Nanobody variants against ribosomal protein bL21

A tyrosine flanked by a glutamine and a lysine marks the site studied here, on a strand of the target, large ribosomal subunit protein bL21. The binder is a nanobody, with binding loops CDR1, CDR2 and CDR3. All structures and outcomes below are predictions, with no affinity measurements behind them.

Target sequence: MYALVEIKGKQYKAEKGALLTVDRLDTPEGQELEFDSVLLTSDGEKVSVGTPYVDGVKVKVSVEGEEKGDKVTIFKFKKRKAYRKRQGHRQKYSSIRVTDIIGA

Starting nanobody: QVQLVETGGGLVQPGGSLRLSCTASGFTSSNYLDNWVRQAPGKGLEWLSLIGESGTIISYADSVKGRFTISRDNAKNTLYLQMNSLQPDDTAVYFCARWDLNDDDPGGEVELHWGQGTQVTVSS

Here is the predicted structure of the unmutated complex.
Amino acid sequence: MYALVEIKGKQYKAEKGALLTVDRLDTPEGQELEFDSVLLTSDGEKVSVGTPYVDGVKVKVSVEGEEKGDKVTIFKFKKRKAYRKRQGHRQKYSSIRVTDIIGA
Amino acid sequence: QVQLVETGGGLVQPGGSLRLSCTASGFTSSNYLDNWVRQAPGKGLEWLSLIGESGTIISYADSVKGRFTISRDNAKNTLYLQMNSLQPDDTAVYFCARWDLNDDDPGGEVELHWGQGTQVTVSS
Repeated sequence: MYALVEIKGKQYKAEKGALLTVDRLDTPEGQELEFDSVLLTSDGEKVSVGTPYVDGVKVKVSVEGEEKGDKVTIFKFKKRKAYRKRQGHRQKYSSIRVTDIIGA
Repeated sequence: QVQLVETGGGLVQPGGSLRLSCTASGFTSSNYLDNWVRQAPGKGLEWLSLIGESGTIISYADSVKGRFTISRDNAKNTLYLQMNSLQPDDTAVYFCARWDLNDDDPGGEVELHWGQGTQVTVSS
């Protein structure tokens, strides 16, 4: 049983217990969210496809933490400022746990 | 690089039949949903059907149930759409599309890939 859910313009495969890495949400760790932007649900035998969203279906998640993306690693030499670079810019992400898919 | 290529479009009279093919190449995923979508002149995209990689999950839009049949041949990496009882309203560009569900980052973004489309014209 899974749903394809749209979060901040991107699509993710949501299954109960799955950990998703999404663009950062402003929701504090330990709190729950619901998403109703569900494009599709599958129970392994039948698929429901939204136009664009499947009515009556919600994906519940719990925010488990915040992650930073991979650092951009810049090679550093012992030469002075010419090779000294700021450490990489990181994109921030939230880790969210799918706790339930309601209405599917 | 990944690629989806549709073939089999053409001109057909009302009541006629066509079989579209979509050949996939360069994909490494083994978990995906393949779709047929069409766009009639001056209209938006209309989803028609999907099939899972094993061929056991199949769904159709109400507008094409009973007339269109989706299938696949995994040995050839090819998706098919058999279209029967075609009417002028079926005139459109037909696209195949793949939702790639099995990436190297299981909690990451799902990828959507499109073919270039094949024209189907139903005209008396």

Edits are always to the nanobody, which is numbered sequentially rather than by an antibody scheme. Each variant is made from, and compared with, the best design so far.

1. Q: Leu33 in CDR1 rests on the target's Leu40, and Leu101 in CDR3 on its Tyr2 and Leu4. What does L33F/L101Y do? A: The variant underperforms the start in silico and has no reliable pose. Aromatic rings may fit these places less well than leucine, though either edit could be responsible.

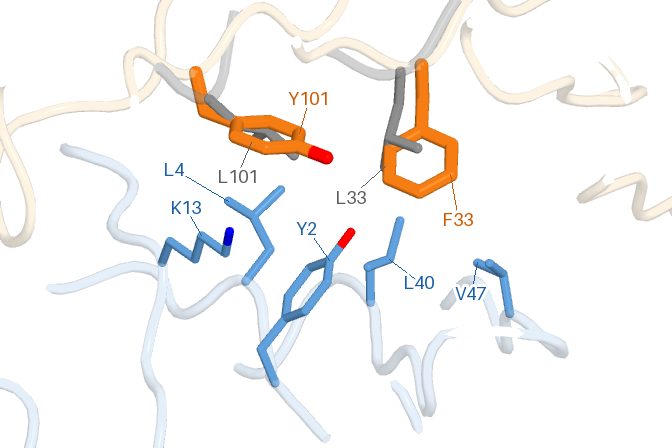
L33F/L101Y is shown near target Tyr2, Leu4 and Leu40, with old side chains gray, new ones orange and target residues blue. The close-ups each come from a single predicted structure, whose polar contacts are dashed; some don't hold up in repeat predictions, and the text doesn't count them.

2. Q: In CDR3, Val110 forms a backbone hydrogen bond with the target's Gln11 and lies against Gln11, Tyr12 and Lys13, while Leu101 meets target Tyr2 and Leu4. How does L101T/V110I fare? A: It is predicted to diminish binding sharply. The complex is uncertain, but threonine probably gives up nonpolar contact, and isoleucine may crowd the target strand.

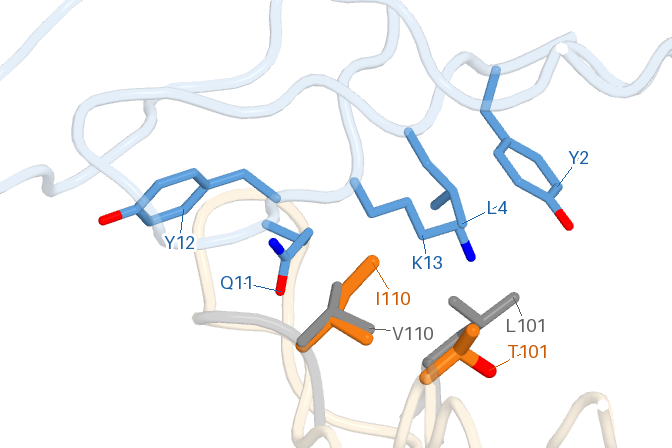
L101T/V110I appears with target Tyr2, Leu4, Gln11, Tyr12 and Lys13.

3. Q: What follows from L50N/G108T, where CDR2's Leu50 contacts the target's Val47 and CDR3's Gly108 just grazes its Gln11 and Tyr12? A: By the model, this variant is far less likely to bind, and its placement is unsettled. Polar asparagine is plausibly a poor partner for valine, and branched threonine could restrict the loop.

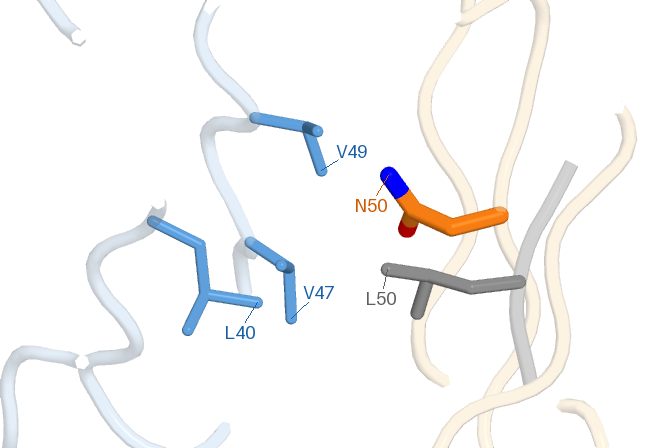
L50N is drawn beside target Leu40, Val47 and Val49.

4. Q: Trp99 in CDR3 covers the target's Leu4 and Leu40, and Val110 lies along its Gln11 to Lys13. What is the effect of W99N/V110R? A: The pair underperforms badly in silico, leaving no dependable contacts to inspect. Losing the indole ring likely uncovers the leucines, while arginine brings bulk and positive charge toward a strand that already carries lysines.

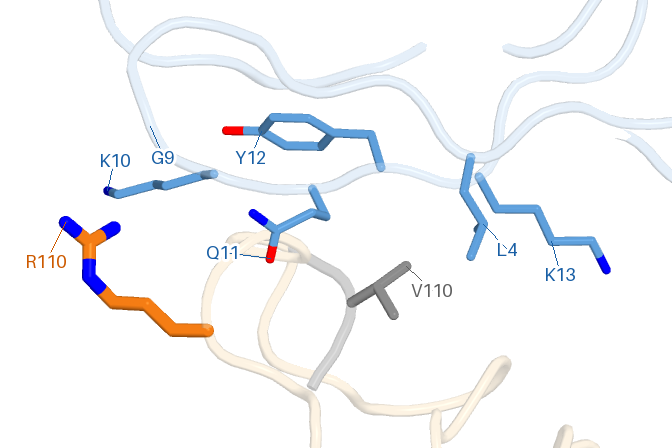
V110R is laid onto the earlier design's pose, near target Lys10, Gln11, Tyr12 and Lys13.

5. Q: In CDR3, Gly107 hydrogen-bonds backbone to backbone with the target's Thr21, and Gly108 brushes its Gln11 and Tyr12. What happens when G107A/G108L gives both a side chain? A: Binding is predicted to diminish. With no clear pose the cause is open, although leucine may be too large for this stretch of loop.

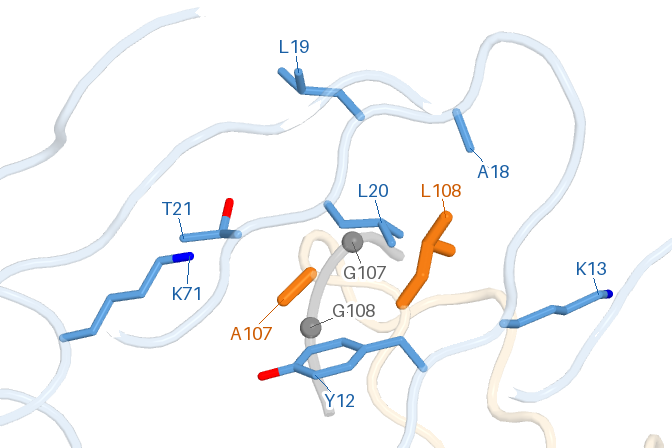
G107A/G108L is shown with target Tyr12, Lys13, Leu19, Leu20 and Thr21.

6. Q: How about G108Y/V110S, which replaces the glycine skimming the target's Gln11 and Tyr12 and the valine seated on its Gln11 to Lys13? A: The model rates it much less likely to bind and cannot place it with confidence. Serine offers less nonpolar surface than valine, and a tyrosine ring may not fit where glycine sits.

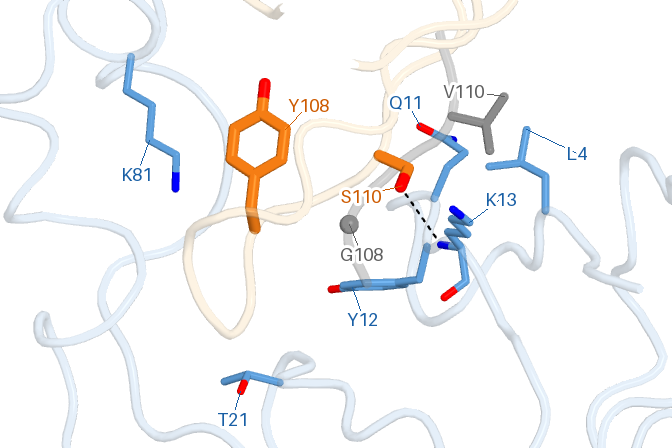
G108Y/V110S appears among target Gln11, Tyr12, Lys13 and Thr21.

7. Q: Ser59 in CDR2 only just reaches the target's Val47, whereas Trp99 leans on its Leu4 and Leu40. Where does S59F/W99V rank? A: It falls far short of the start in silico, with no trustworthy pose. Valine is hydrophobic but presumably lacks tryptophan's reach, and any effect of the phenylalanine cannot be separated out.

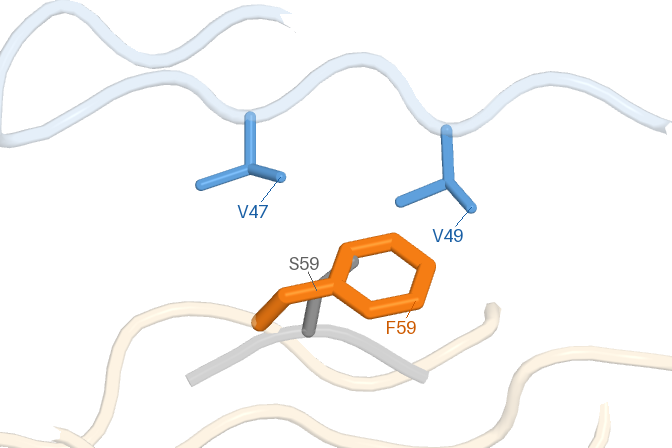
S59F is drawn next to target Val47 and Val49.

8. Q: L101G/G108D removes the side chain resting on the target's Tyr2 and Leu4, and puts an acid where glycine lightly meets its Gln11 and Tyr12. What results? A: Predicted binding is greatly diminished. The geometry is unresolved, but glycine at 101 probably leaves a gap and loosens CDR3, while partly burying aspartate could add a cost.

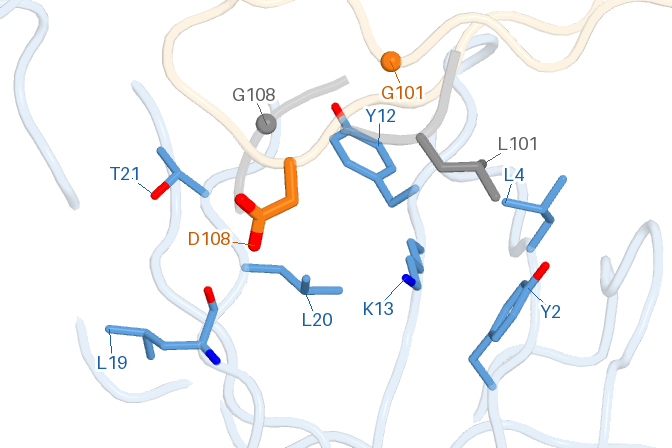
L101G/G108D is shown with target Tyr2, Leu4, Tyr12 and Lys13.

9. Q: Asn31 in CDR1 makes only glancing contact with the target's Lys13, as Gly108 does with its Gln11 and Tyr12. What does N31R/G108A change? A: It outperforms the start in silico and becomes the best design so far. Arg31 sits near the like-charged target Lys13, and Ala108 merely grazes target Tyr12, so these contacts do not explain the gain. The binder's Trp99, however, leaves target Leu40 and picks up Gln11 and Leu39, suggesting that an indirect reseating of CDR3 may help.

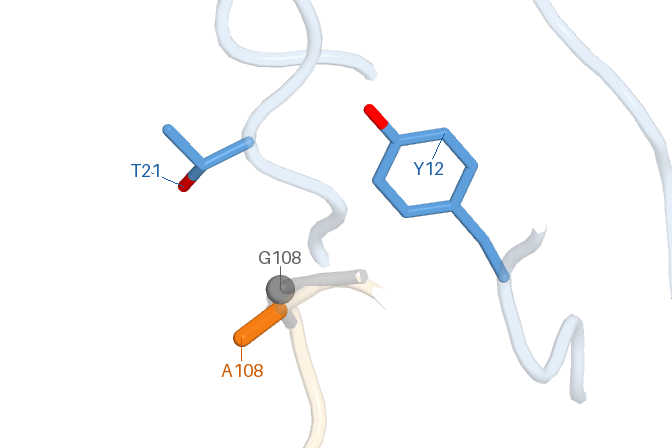
G108A appears beside target Tyr12 and Thr21.

10. Q: With N31R/G108A carried forward, Leu50 touches the target's Val47, and Glu109 in CDR3 lies against its Lys10. How does L50F/E109D compare? A: This variant is far less likely to bind, by the model, and no firm pose emerges. Phenylalanine might overfill the space beside the valine, and the shorter aspartate might lose contact along the lysine.

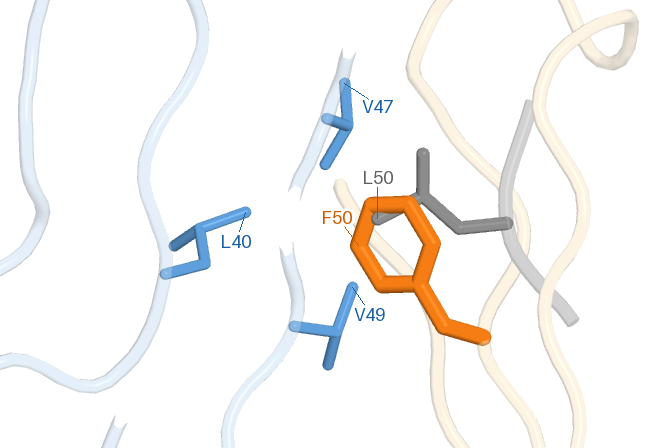
L50F is drawn with target Leu40, Val47 and Val49.

11. Q: Ala108 brushes the target's Tyr12, and Val110 nestles against its Gln11 and Tyr12 while bonding to the Gln11 backbone. What comes of A108F/V110H? A: The edits are predicted to diminish binding severely. Although the pose is unreliable, rings at these positions could push CDR3 too far from the strand for backbone pairing.

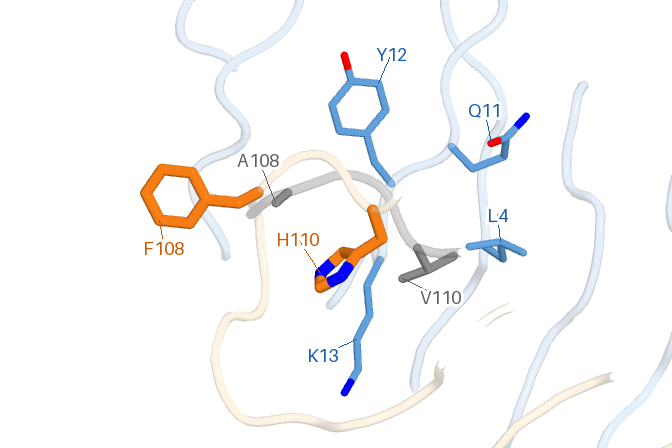
A108F/V110H is shown near target Leu4, Gln11, Tyr12 and Lys13.

12. Q: Leu33 meets the target's Leu40, and Trp99 now spans its Leu4, Gln11 and Leu39. What if L33V/W99T shortens both? A: In silico it underperforms by a wide margin, without a settled complex. Lost hydrophobic coverage is the likely reason, in keeping with the earlier variants that replace Trp99, though each also carries another edit.

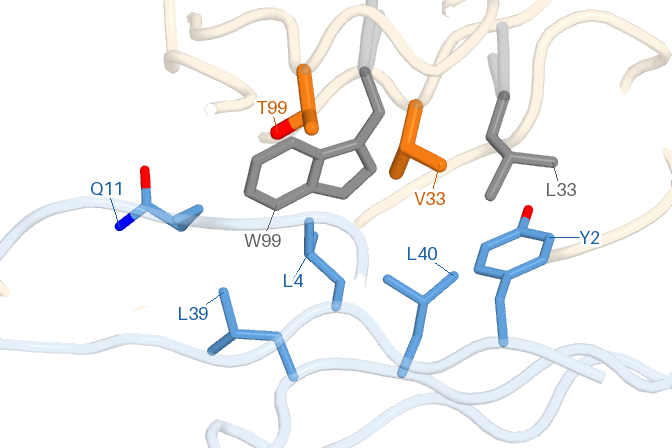
L33V/W99T appears with target Leu4, Gln11, Leu39 and Leu40.

13. Q: A108G/E109Q returns glycine to a position that skims the target's Tyr12 and neutralizes the glutamate lying on its Lys10. How does the model respond? A: The pair is predicted to boost binding, and both edits are kept. Gly108 now makes a backbone hydrogen bond with target Lys13, and Gln109 lies against target Tyr12 as well as Lys10. Glycine's flexibility and a neutral amide may together let the loop settle closer. Glycine alone seems insufficient for that bond, since the start has Gly108 and lacks it.

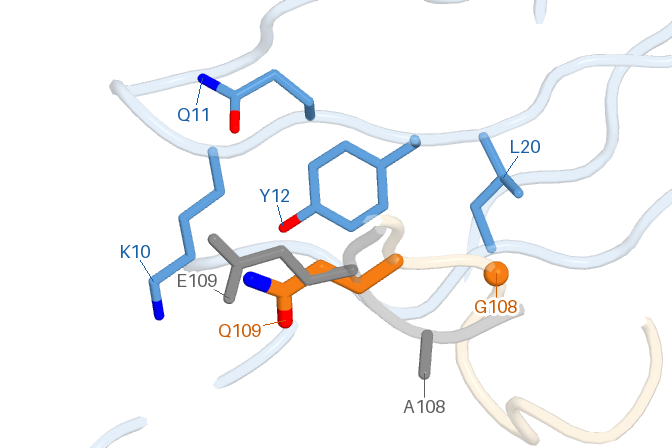
A108G/E109Q is drawn beside target Lys10, Gln11, Tyr12 and Leu20.

14. Q: Gly52 in CDR2 has no lasting contact with the target, and Gly107 pairs with the backbone of its Thr21. What does G52N/G107K bring? A: By the model it is more likely to bind, and it takes over as the best design so far. Lys107 keeps the backbone bond and adds packing against target Thr21 and Tyr93, while Asn52 still finds no steady partner. Lysine's long hydrocarbon stem suits an aromatic neighbour and may account for the gain, but neither edit is tested alone.

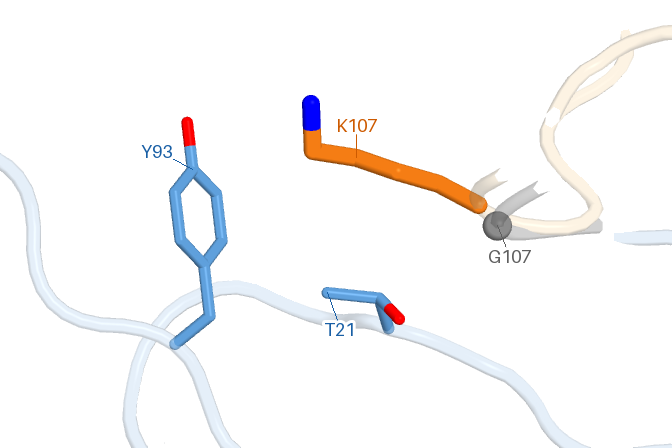
G107K is shown with target Thr21 and Tyr93.

15. Q: Arg31 by now has no persistent target contact, while Val110 still sits on the target's Gln11 and Tyr12. How does R31D/V110Y do? A: It underperforms heavily in silico, and its pose is in doubt. Tyrosine is probably too large for valine's place, although the charge reversal in CDR1 may also matter.

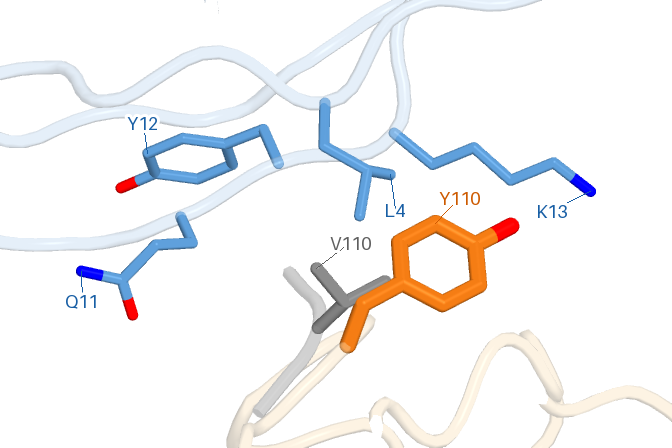
V110Y is overlaid on the earlier design's pose, with target Leu4, Gln11, Tyr12 and Lys13.

16. Q: Asp103 in CDR3 lies close to the target's Glu15, another acid, and Gln109 contacts its Lys10 and Tyr12. What is predicted for D103W/Q109S? A: Binding is expected to diminish steeply, with no convincing pose. Any relief from charge repulsion may be outweighed by serine's short reach, or by the difficulty of fitting tryptophan into the loop.

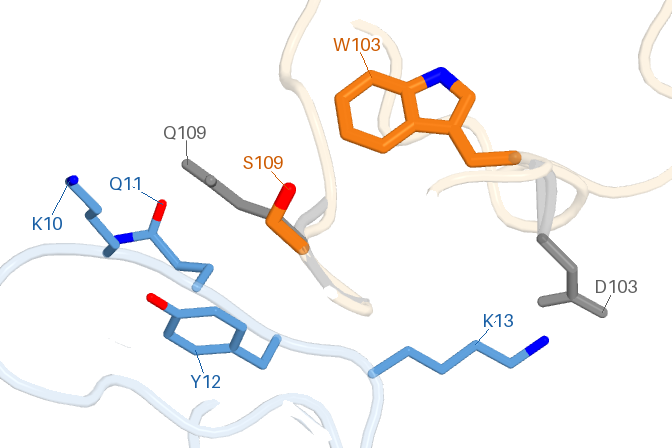
D103W/Q109S appears near target Lys10, Gln11, Tyr12 and Lys13.

17. Q: R31N/L101K restores asparagine at a position with no steady target partner and swaps out the leucine on the target's Tyr2 and Leu4. Where does that lead? A: The variant is much less likely to bind, by the model. Its contacts cannot be read reliably, but a charged amine on this nonpolar patch is a plausible cause, and losing Arg31 could contribute.

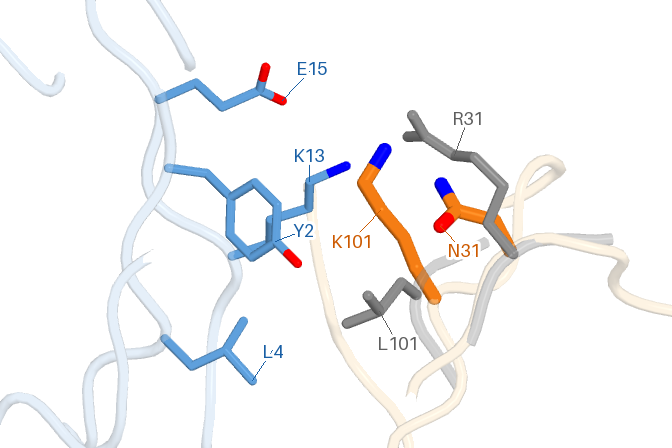
R31N/L101K is laid onto the earlier design's pose, beside target Tyr2, Leu4, Lys13 and Glu15.

18. Q: Leu33 rests on the target's Leu40, and Gln109 on its Lys10 and Tyr12. What happens with L33W/Q109V? A: It greatly underperforms the best design so far in silico. Trp33 hydrogen-bonds to target Tyr2 and touches Leu40 and Val47, while Val109 keeps only target Tyr12. Elsewhere, Trp99 trades target Gln11 for Leu40, Val110 gains target Lys13, Leu50 loses target Val47, and Ile57 in CDR2 loses target Glu45. The large ring seems to win its contacts by displacing neighbours, and the shorter side chain at 109 may add to the cost.

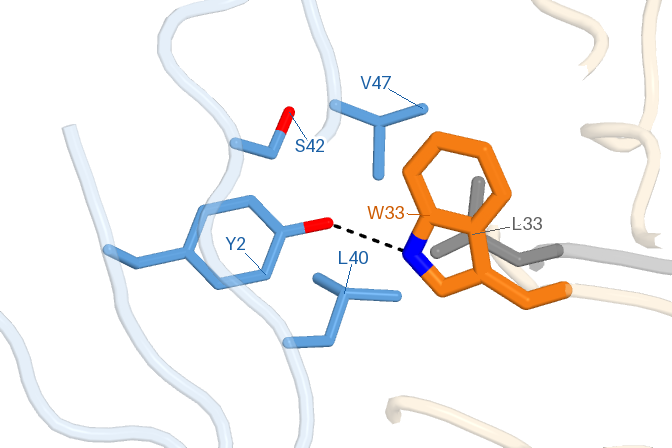
L33W is drawn with target Tyr2, Leu40, Ser42 and Val47.

The best design overall is variant 14. It differs from the start by N31R/G52N/G107K/E109Q, far outperforms it in silico, and has a confidently predicted interface.

Final nanobody: QVQLVETGGGLVQPGGSLRLSCTASGFTSSRYLDNWVRQAPGKGLEWLSLINESGTIISYADSVKGRFTISRDNAKNTLYLQMNSLQPDDTAVYFCARWDLNDDDPKGQVELHWGQGTQVTVSS

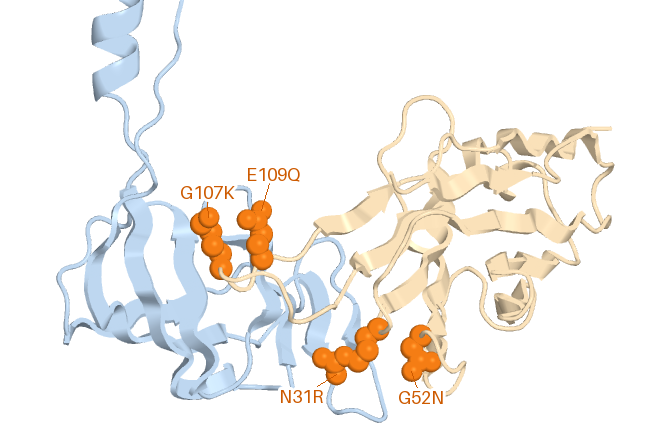
The whole final complex shows the target in pale blue and the binder in pale orange, with side chains that differ from the start as orange spheres.

The predictions favor a binder whose CDR3 pairs with the target's backbone: Lys107 with target Thr21, Gly108 with target Lys13, and Val110 with target Gln11. Along this stretch they prefer a long side chain at 107 that reaches target Tyr93, a very small residue at 108, glutamine at 109 across target Lys10 and Tyr12, and compact valine at 110.

They also favor a closely fitted hydrophobic surface. The binder's Trp99 covers target Leu4, Gln11 and Leu39, Leu101 meets target Tyr2 and Leu4, and Leu33 meets target Leu40. Its Leu50 and Ile57 share target Val47, and framework Trp47 rests on target Val49, though binder positions 47 and 57 are never varied.

Because the edits come in pairs, each single-position preference is an inference. With that caution, the predictions favor avoiding smaller residues at 99, rings at 33 and 50, polar residues at 50, bulk or charge at 108, shorter side chains at 109, and replacement of the binder's Leu101 or Val110.